The target is a MarR-type helix-turn-helix protein from Thermodesulfobacteriota, and the binder is a three-helix miniprotein of 64 residues.

Target sequence: MEIGEKVIAVLFRASETIKKDLDLTYKNYGLTFSQYNVLRILNNSKNGQNTVSNTSKIMLVSSSNITGLTQRLEKNGLILRKQDPGDERITVLEITPKGSRILKNIQDSHLSKINIYLKHFPSQKQRELLEDLKLVYRDVRKK

Starting binder: SAKAIEAKSAYKLFMFIGSLTGEQEAFEAANSAMEVEEEAESLSDEEFERLMDDLDARLERLTR

Backbone model:
Amino acid sequence: MEIGEKVIAVLFRASETIKKDLDLTYKNYGLTFSQYNVLRILNNSKNGQNTVSNTSKIMLVSSSNITGLTQRLEKNGLILRKQDPGDERITVLEITPKGSRILKNIQDSHLSKINIYLKHFPSQKQRELLEDLKLVYRDVRKK
Amino acid sequence: SAKAIEAKSAYKLFMFIGSLTGEQEAFEAANSAMEVEEEAESLSDEEFERLMDDLDARLERLTR
Repeated sequence: MEIGEKVIAVLFRASETIKKDLDLTYKNYGLTFSQYNVLRILNNSKNGQNTVSNTSKIMLVSSSNITGLTQRLEKNGLILRKQDPGDERITVLEITPKGSRILKNIQDSHLSKINIYLKHFPSQKQRELLEDLKLVYRDVRKK
Repeated sequence: SAKAIEAKSAYKLFMFIGSLTGEQEAFEAANSAMEVEEEAESLSDEEFERLMDDLDARLERLTR
């Protein structure tokens, strides 16, 4: 196997394995990918709040899918659901302190795993790796 | 189609970045990529390439 073929084979295997390993963090809390991302969106929103309408647009899912998806989150105390004081037809979702703590635990686990994956590379080598991979991506996309 | 496959790949990448960082810009880029995927068959090659170049600029910004 040529050195370039070895590079591509290892890159593909590593990316698949890393994605699976990172996905375990939110799955260990009983969250689907979509439920986890609702929490991420709310946590990055002003006052931890966003409307169902805006959240569904960001997630590219229907409002009915958001309603079903968030019912479990609400039941588990990770979010609150309330009506906008100015218009009771507008549903507002808000992340709770419990939801924020779970996100922090997941983010800490992500960072810990990434540090382990990259433990042999000081920051300068990580930057060099990033730029090299960007060049590979650019050539693949352009072709 | 090849255009649809490429746009869907961009969607998956931005959703992954959003799941790691929580940055709303990543989720918005994922939404834009899916819109490109949905219209891929009706886009000219020139229009598709321009939209994909915009997504690449967003990726560069997110990974700076």

The site is mostly helical. Binder helix 1 lies against the target's K19, L22, F33, Y36 and R40, helix 2 reaches its I41, I58 and L60, and helix 3 faces its K134, Y137 and R141. Every structure and outcome here is computed, not measured in an assay. Each mutant carries substitutions in the binder and is compared with the parent sequence, the best design up to that point.

What happens with F16L, G22R and L59P?

Prediction: Affinity falls sharply, and no reliable complex emerges. In the parent, F16 rests against the target's K19 and L22, the backbone of loop residue G22 hydrogen-bonds to its N44, and L59 meets its Y137. Leucine covers less surface, arginine restricts the loop, and proline disrupts helices, so any of these could be responsible.

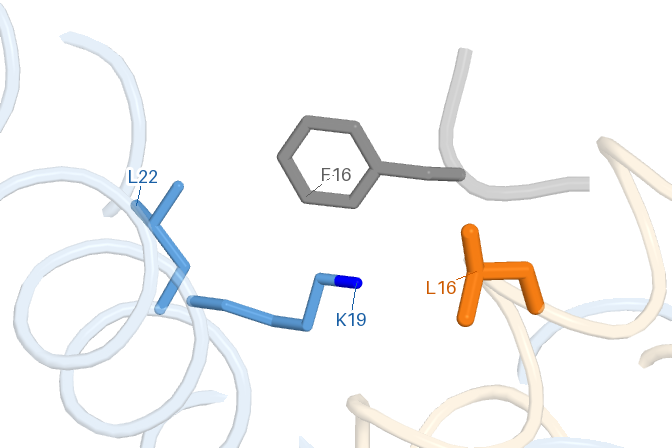
F16L overlaid on the parent's pose by target K19 and L22, with the old side chain gray, the new one orange and target residues blue. Only one of the repeated predictions is pictured each time, with dashes for its possible hydrogen bonds; a bond that most other predictions lack is treated as absent in the text.

How do Q24P, E49D and T63V fare?

Prediction: Binding is essentially unchanged. Position 24, early in helix 2, leaves the target's I58, and the shorter D49 loses the salt bridge to its R141. V63 keeps a backbone hydrogen bond to target K134 and replaces the side-chain bond with nonpolar contact. Binder E60 also loses its salt bridge, suggesting some slack in these polar pairings.

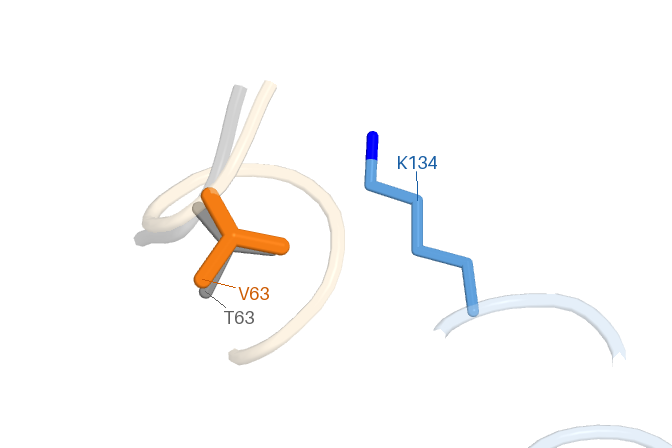
T63V beside target K134.

What about M15I with E60F?

Prediction: Affinity holds level. I15 in helix 1 touches the target's F33 as methionine did. F60 trades a salt bridge with target K134 for packing against K134, Y137 and R138, whose long or aromatic side chains may offer compensating surface.

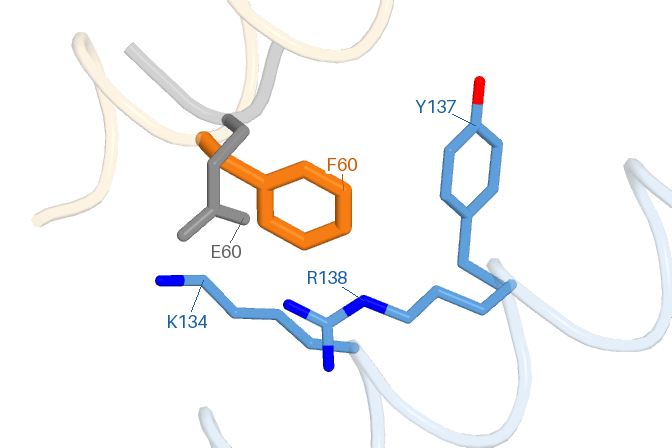
E60F with target K134, Y137 and R138.

Do F27W and M52H change anything?

Prediction: They are expected neither to help nor to hurt. W27 in helix 2 meets the same target residues as phenylalanine, N37, R40, I41 and I58, so a larger ring apparently fits. H52 lies against and hydrogen-bonds to target R141, which methionine only grazed, without a net gain.

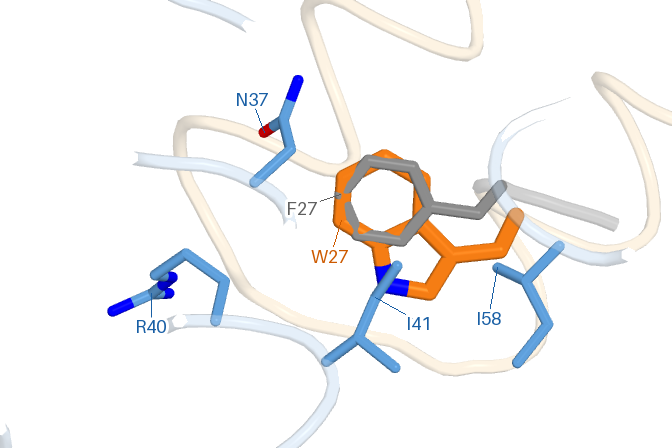
F27W among target N37, R40, I41 and I58.

What follows from T21I, E23L and Q24Y?

Prediction: The mutant is predicted to impair binding severely, and its placement is uncertain. In the parent, T21 makes a backbone hydrogen bond to the target's R40, E23 brushes its N44, and Q24 touches its I58. Putting hydrophobic bulk around the turn between helices 1 and 2 may disturb that backbone's position.

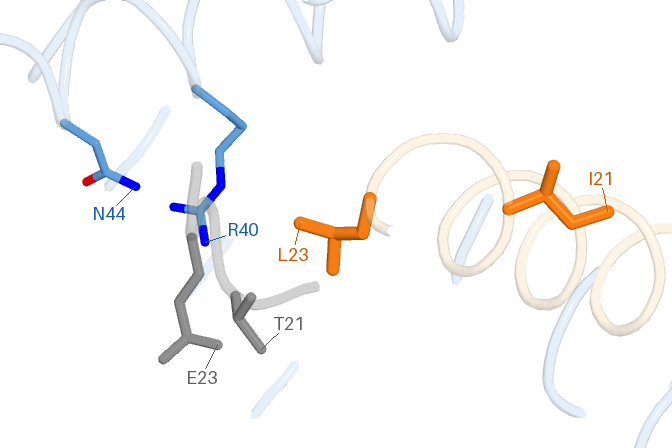
T21I and E23L overlaid on the parent's pose near target R40 and N44.

And Q24K, M34E and E60H?

Prediction: Affinity drops steeply, leaving no trustworthy pose. The parent's Q24 and M34 lie against the target's I58 and L60, while E60 pairs with its K134. Positions 24 and 60 have tolerated other changes, so a charge facing the target's leucine is a plausible culprit, though M34E is not tested alone.

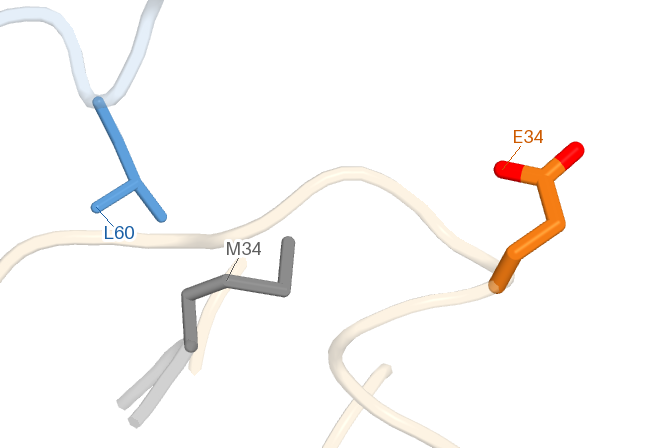
M34E overlaid on the parent's pose beside target L60.

What is the effect of E6D, S19E, L59F and E60M?

Prediction: These are expected to hurt, and the binder's position is unresolved. The parent's S19 nestles against target F33 and Y36, where a longer, charged glutamate may fit poorly. The other substitutions alter salt bridges from binder E6 and E60 to target R141 and K134, and enlarge the residue facing its Y137.

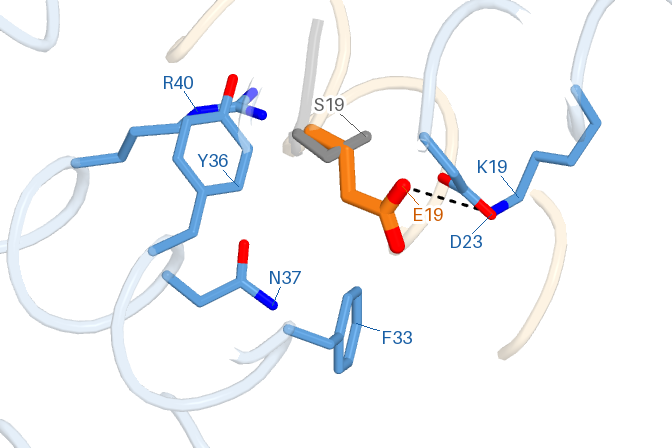
S19E with target K19, D23, F33, Y36, N37 and R40.

How does the binder take E6D, G18H, G22Q and N31Y?

Prediction: Binding weakens greatly, with no dependable arrangement of the chains. The parent's G18 skims the target's N37 and R40, G22 bonds to its N44, and N31 hydrogen-bonds to its K57 backbone. Larger side chains may crowd these places, while D6 has less reach toward target R141.

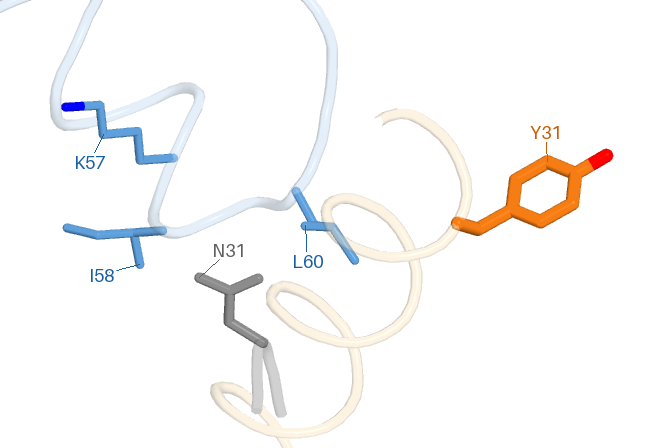
N31Y overlaid on the parent's pose near target K57, I58 and L60.

What do E6S, F27M and D56N do?

Prediction: Affinity falls, and the docking is doubtful. Binder E6 and D56 both form salt bridges with the target's R141, which neutral replacements cannot do. Methionine also lacks the broad ring that F27 sets among target N37, R40, I41 and I58. Either kind of loss could matter.

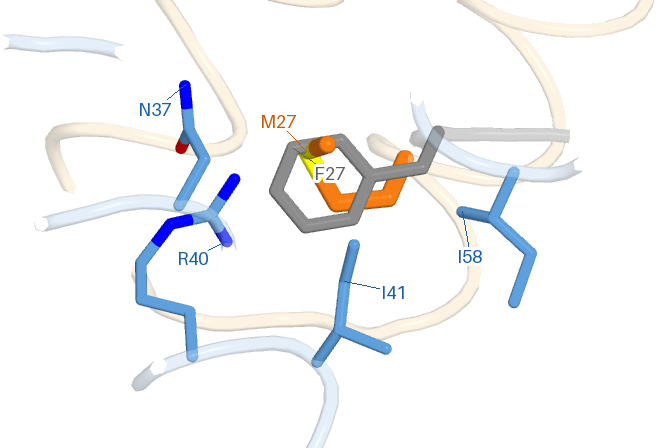
F27M among target N37, R40, I41 and I58.

Where do Q24I, E37Y and E38K lead?

Prediction: Affinity rises, and this mutant becomes the parent sequence. Position 24 shifts from the target's I58 to its N44. Farther along helix 2, position 37 has no lasting contact before or after, and K38 now just reaches target L60. Binder M52 also settles against target R141. Removing two acids may contribute, but the contacts single out no cause.

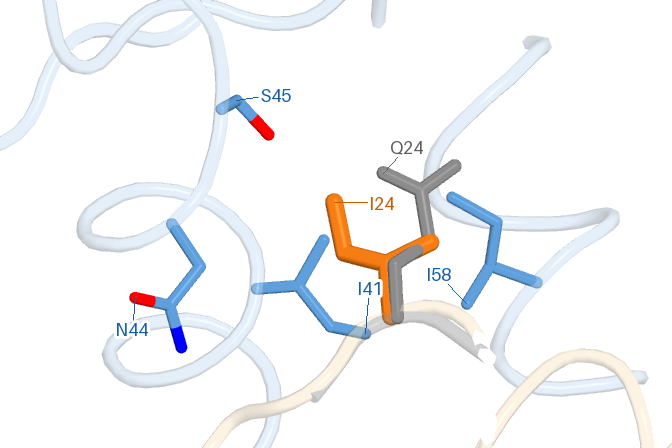
Q24I with target I41, N44, S45 and I58.

What comes of T21S, E28Y, F48Y and M52F?

Prediction: The set is predicted to improve binding, and all four are carried forward. S21 preserves the backbone hydrogen bond to the target's R40. Y28 lies against its I58, where glutamate made no consistent contact. In helix 3, Y48 comes within reach of target R141, and F52 takes over methionine's contact with it. Rings suit both hydrophobic side chains and arginine's flat end, which may explain the gain.

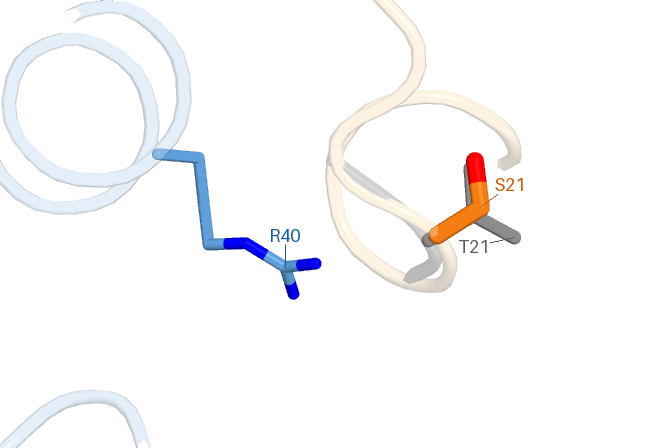
T21S beside target R40.

What if F16Y is combined with F52A?

Prediction: Affinity falls a long way, and the complex cannot be placed with confidence. Tyrosine adds a hydroxyl to the ring that sat against target K19 and L22, perhaps burying a polar group. Alanine removes the ring facing target R141. Their effects cannot be separated here.

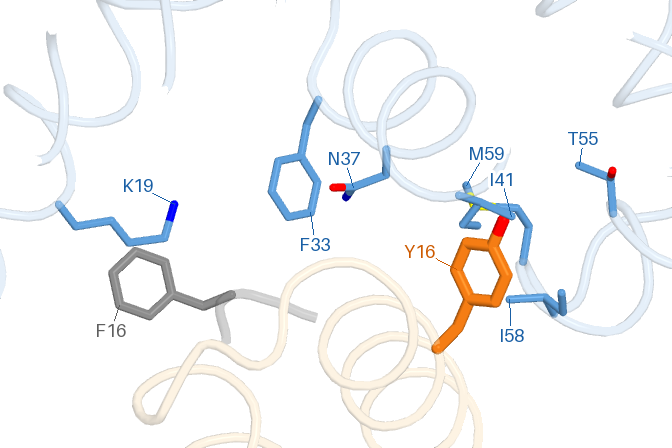
F16Y overlaid on the parent's pose, with target K19, F33, N37, I41, T55, I58 and M59.

How about S21G, Y28I, N31D and Y48D?

Prediction: They are expected to hurt badly, with no settled pose. The parent's N31 touches target L60 and hydrogen-bonds to the K57 backbone, and aspartate cannot donate such a bond. Glycine may loosen the backbone that meets target R40, while I28 and D48 remove rings near its I58 and R141.

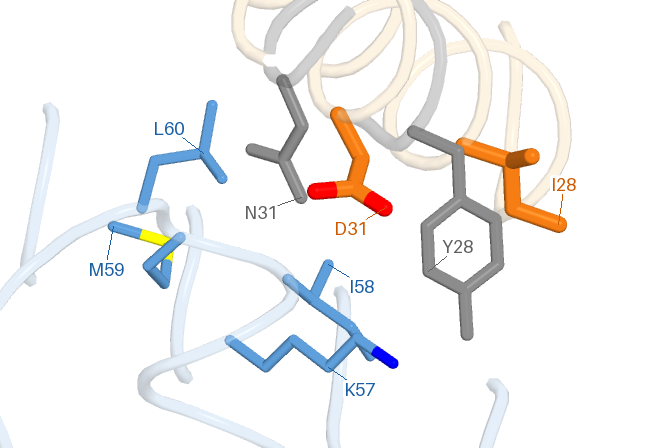
N31D and Y28I near target K57, I58, M59 and L60.

What results from F52M and D53S?

Prediction: Binding weakens. M52 still lies against the target's R141, and S53 grazes it as aspartate did. Binder D56 shifts its packing from target Y137 to R141. The contacts change little, but losing a ring and a negative charge beside an arginine could account for the decline.

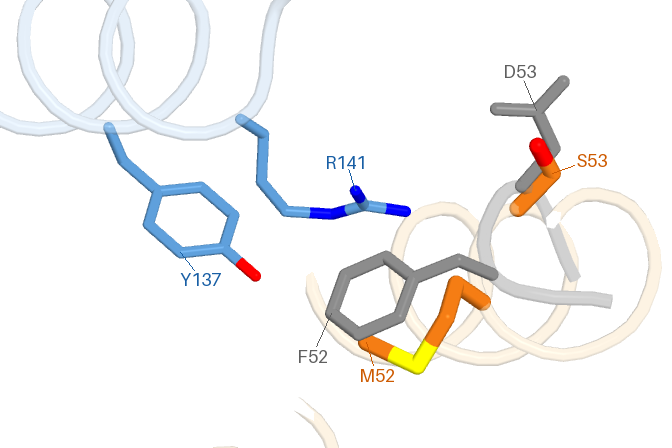
F52M and D53S with target Y137 and R141.

What would S19Y, F52K, E60L and R64Y do?

Prediction: Affinity plunges, and the binding mode is unclear. Tyrosine may overfill the space where S19 touches target F33 and Y36 and makes backbone hydrogen bonds to Y36 and R40. K52 puts a like charge beside target R141, L60 cannot keep the binder's salt bridges to K134 and R138, and Y64 replaces a terminal residue that only brushed K134.

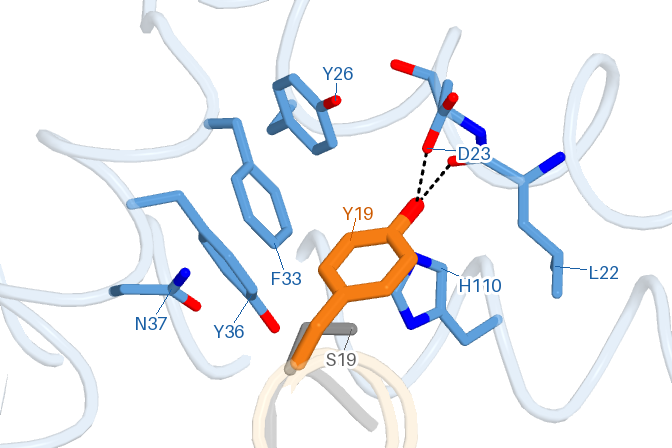
S19Y with target L22, D23, Y26, F33, Y36, N37 and H110.

And S19T together with T63Y?

Prediction: The pair is predicted to impair binding greatly. T19 still touches target F33 and Y36 and adds a hydrogen bond to N37, but both it and binder L20 lose their backbone bonds to target R40. Y63 leans on target K134 without threonine's hydrogen bonds. The extra methyl at 19 may displace the end of helix 1, though the loss at 63 could matter too.

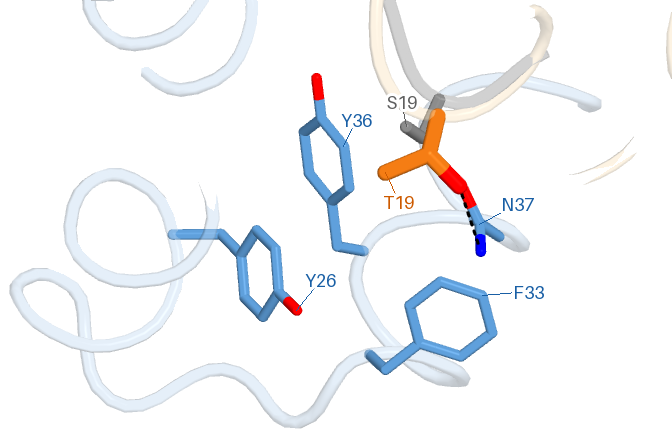
S19T with target Y26, F33, Y36 and N37.

What happens with L13G and L51K?

Prediction: These are expected to help, and both are kept. Neither position, in helices 1 and 3, has a persistent target contact before or after. Binder D53 gains a salt bridge to target R141, while E6 stops packing against that arginine but keeps its salt bridge. The effect is presumably indirect, and the contacts do not establish its cause.

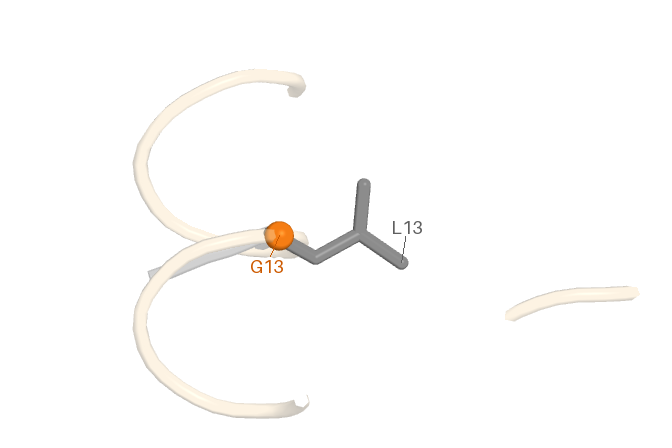
L13G, with no target residue close enough to be drawn.

This last mutant is the best design overall, with a confidently modelled interface and far stronger predicted binding than the start. It carries L13G, T21S, Q24I, E28Y, E37Y, E38K, F48Y, L51K and M52F.

Final binder: SAKAIEAKSAYKGFMFIGSLSGEIEAFYAANSAMEVYKEAESLSDEEYERKFDDLDARLERLTR

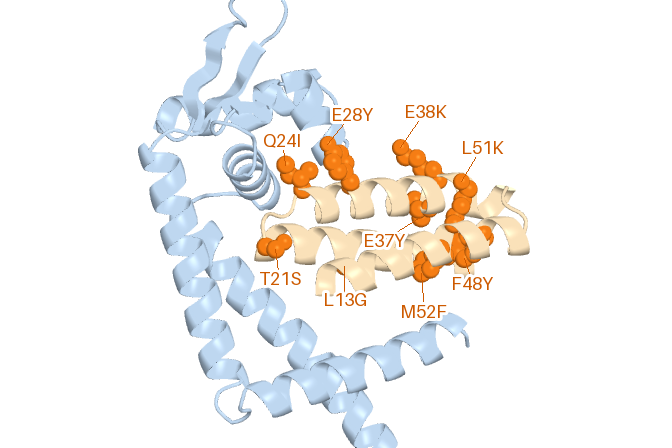
The final complex, with the target pale blue, the binder pale orange and side chains that differ from the start as orange spheres.

The predictions favor a binder that covers the target's hydrophobic surface while keeping backbone hydrogen bonds intact, although no substitution is tested alone. In helix 1, that means methionine or isoleucine at 15 against target F33, phenylalanine at 16 against its K19 and L22, and a small serine at 19. Binder positions 19 to 22 present their backbone to target Y36, R40 and N44, with glycine at 22.

In helix 2, the favored residues are aromatics at 27 and 28 against target I58, asparagine at 31 for its K57 backbone, and methionine at 34 against its L60. The target's R141 is best met by phenylalanine at 52 and acids at 6, 53 and 56. Binder L59 covers target Y137, and E60 and T63 engage its K134, with some latitude at these last two positions.

The changes to avoid, judging from mutants predicted to bind worse, are larger residues at binder positions 18, 19 and 22, acids at 31 or 34, proline within helix 3, and loss of the rings at 16, 27 or 52.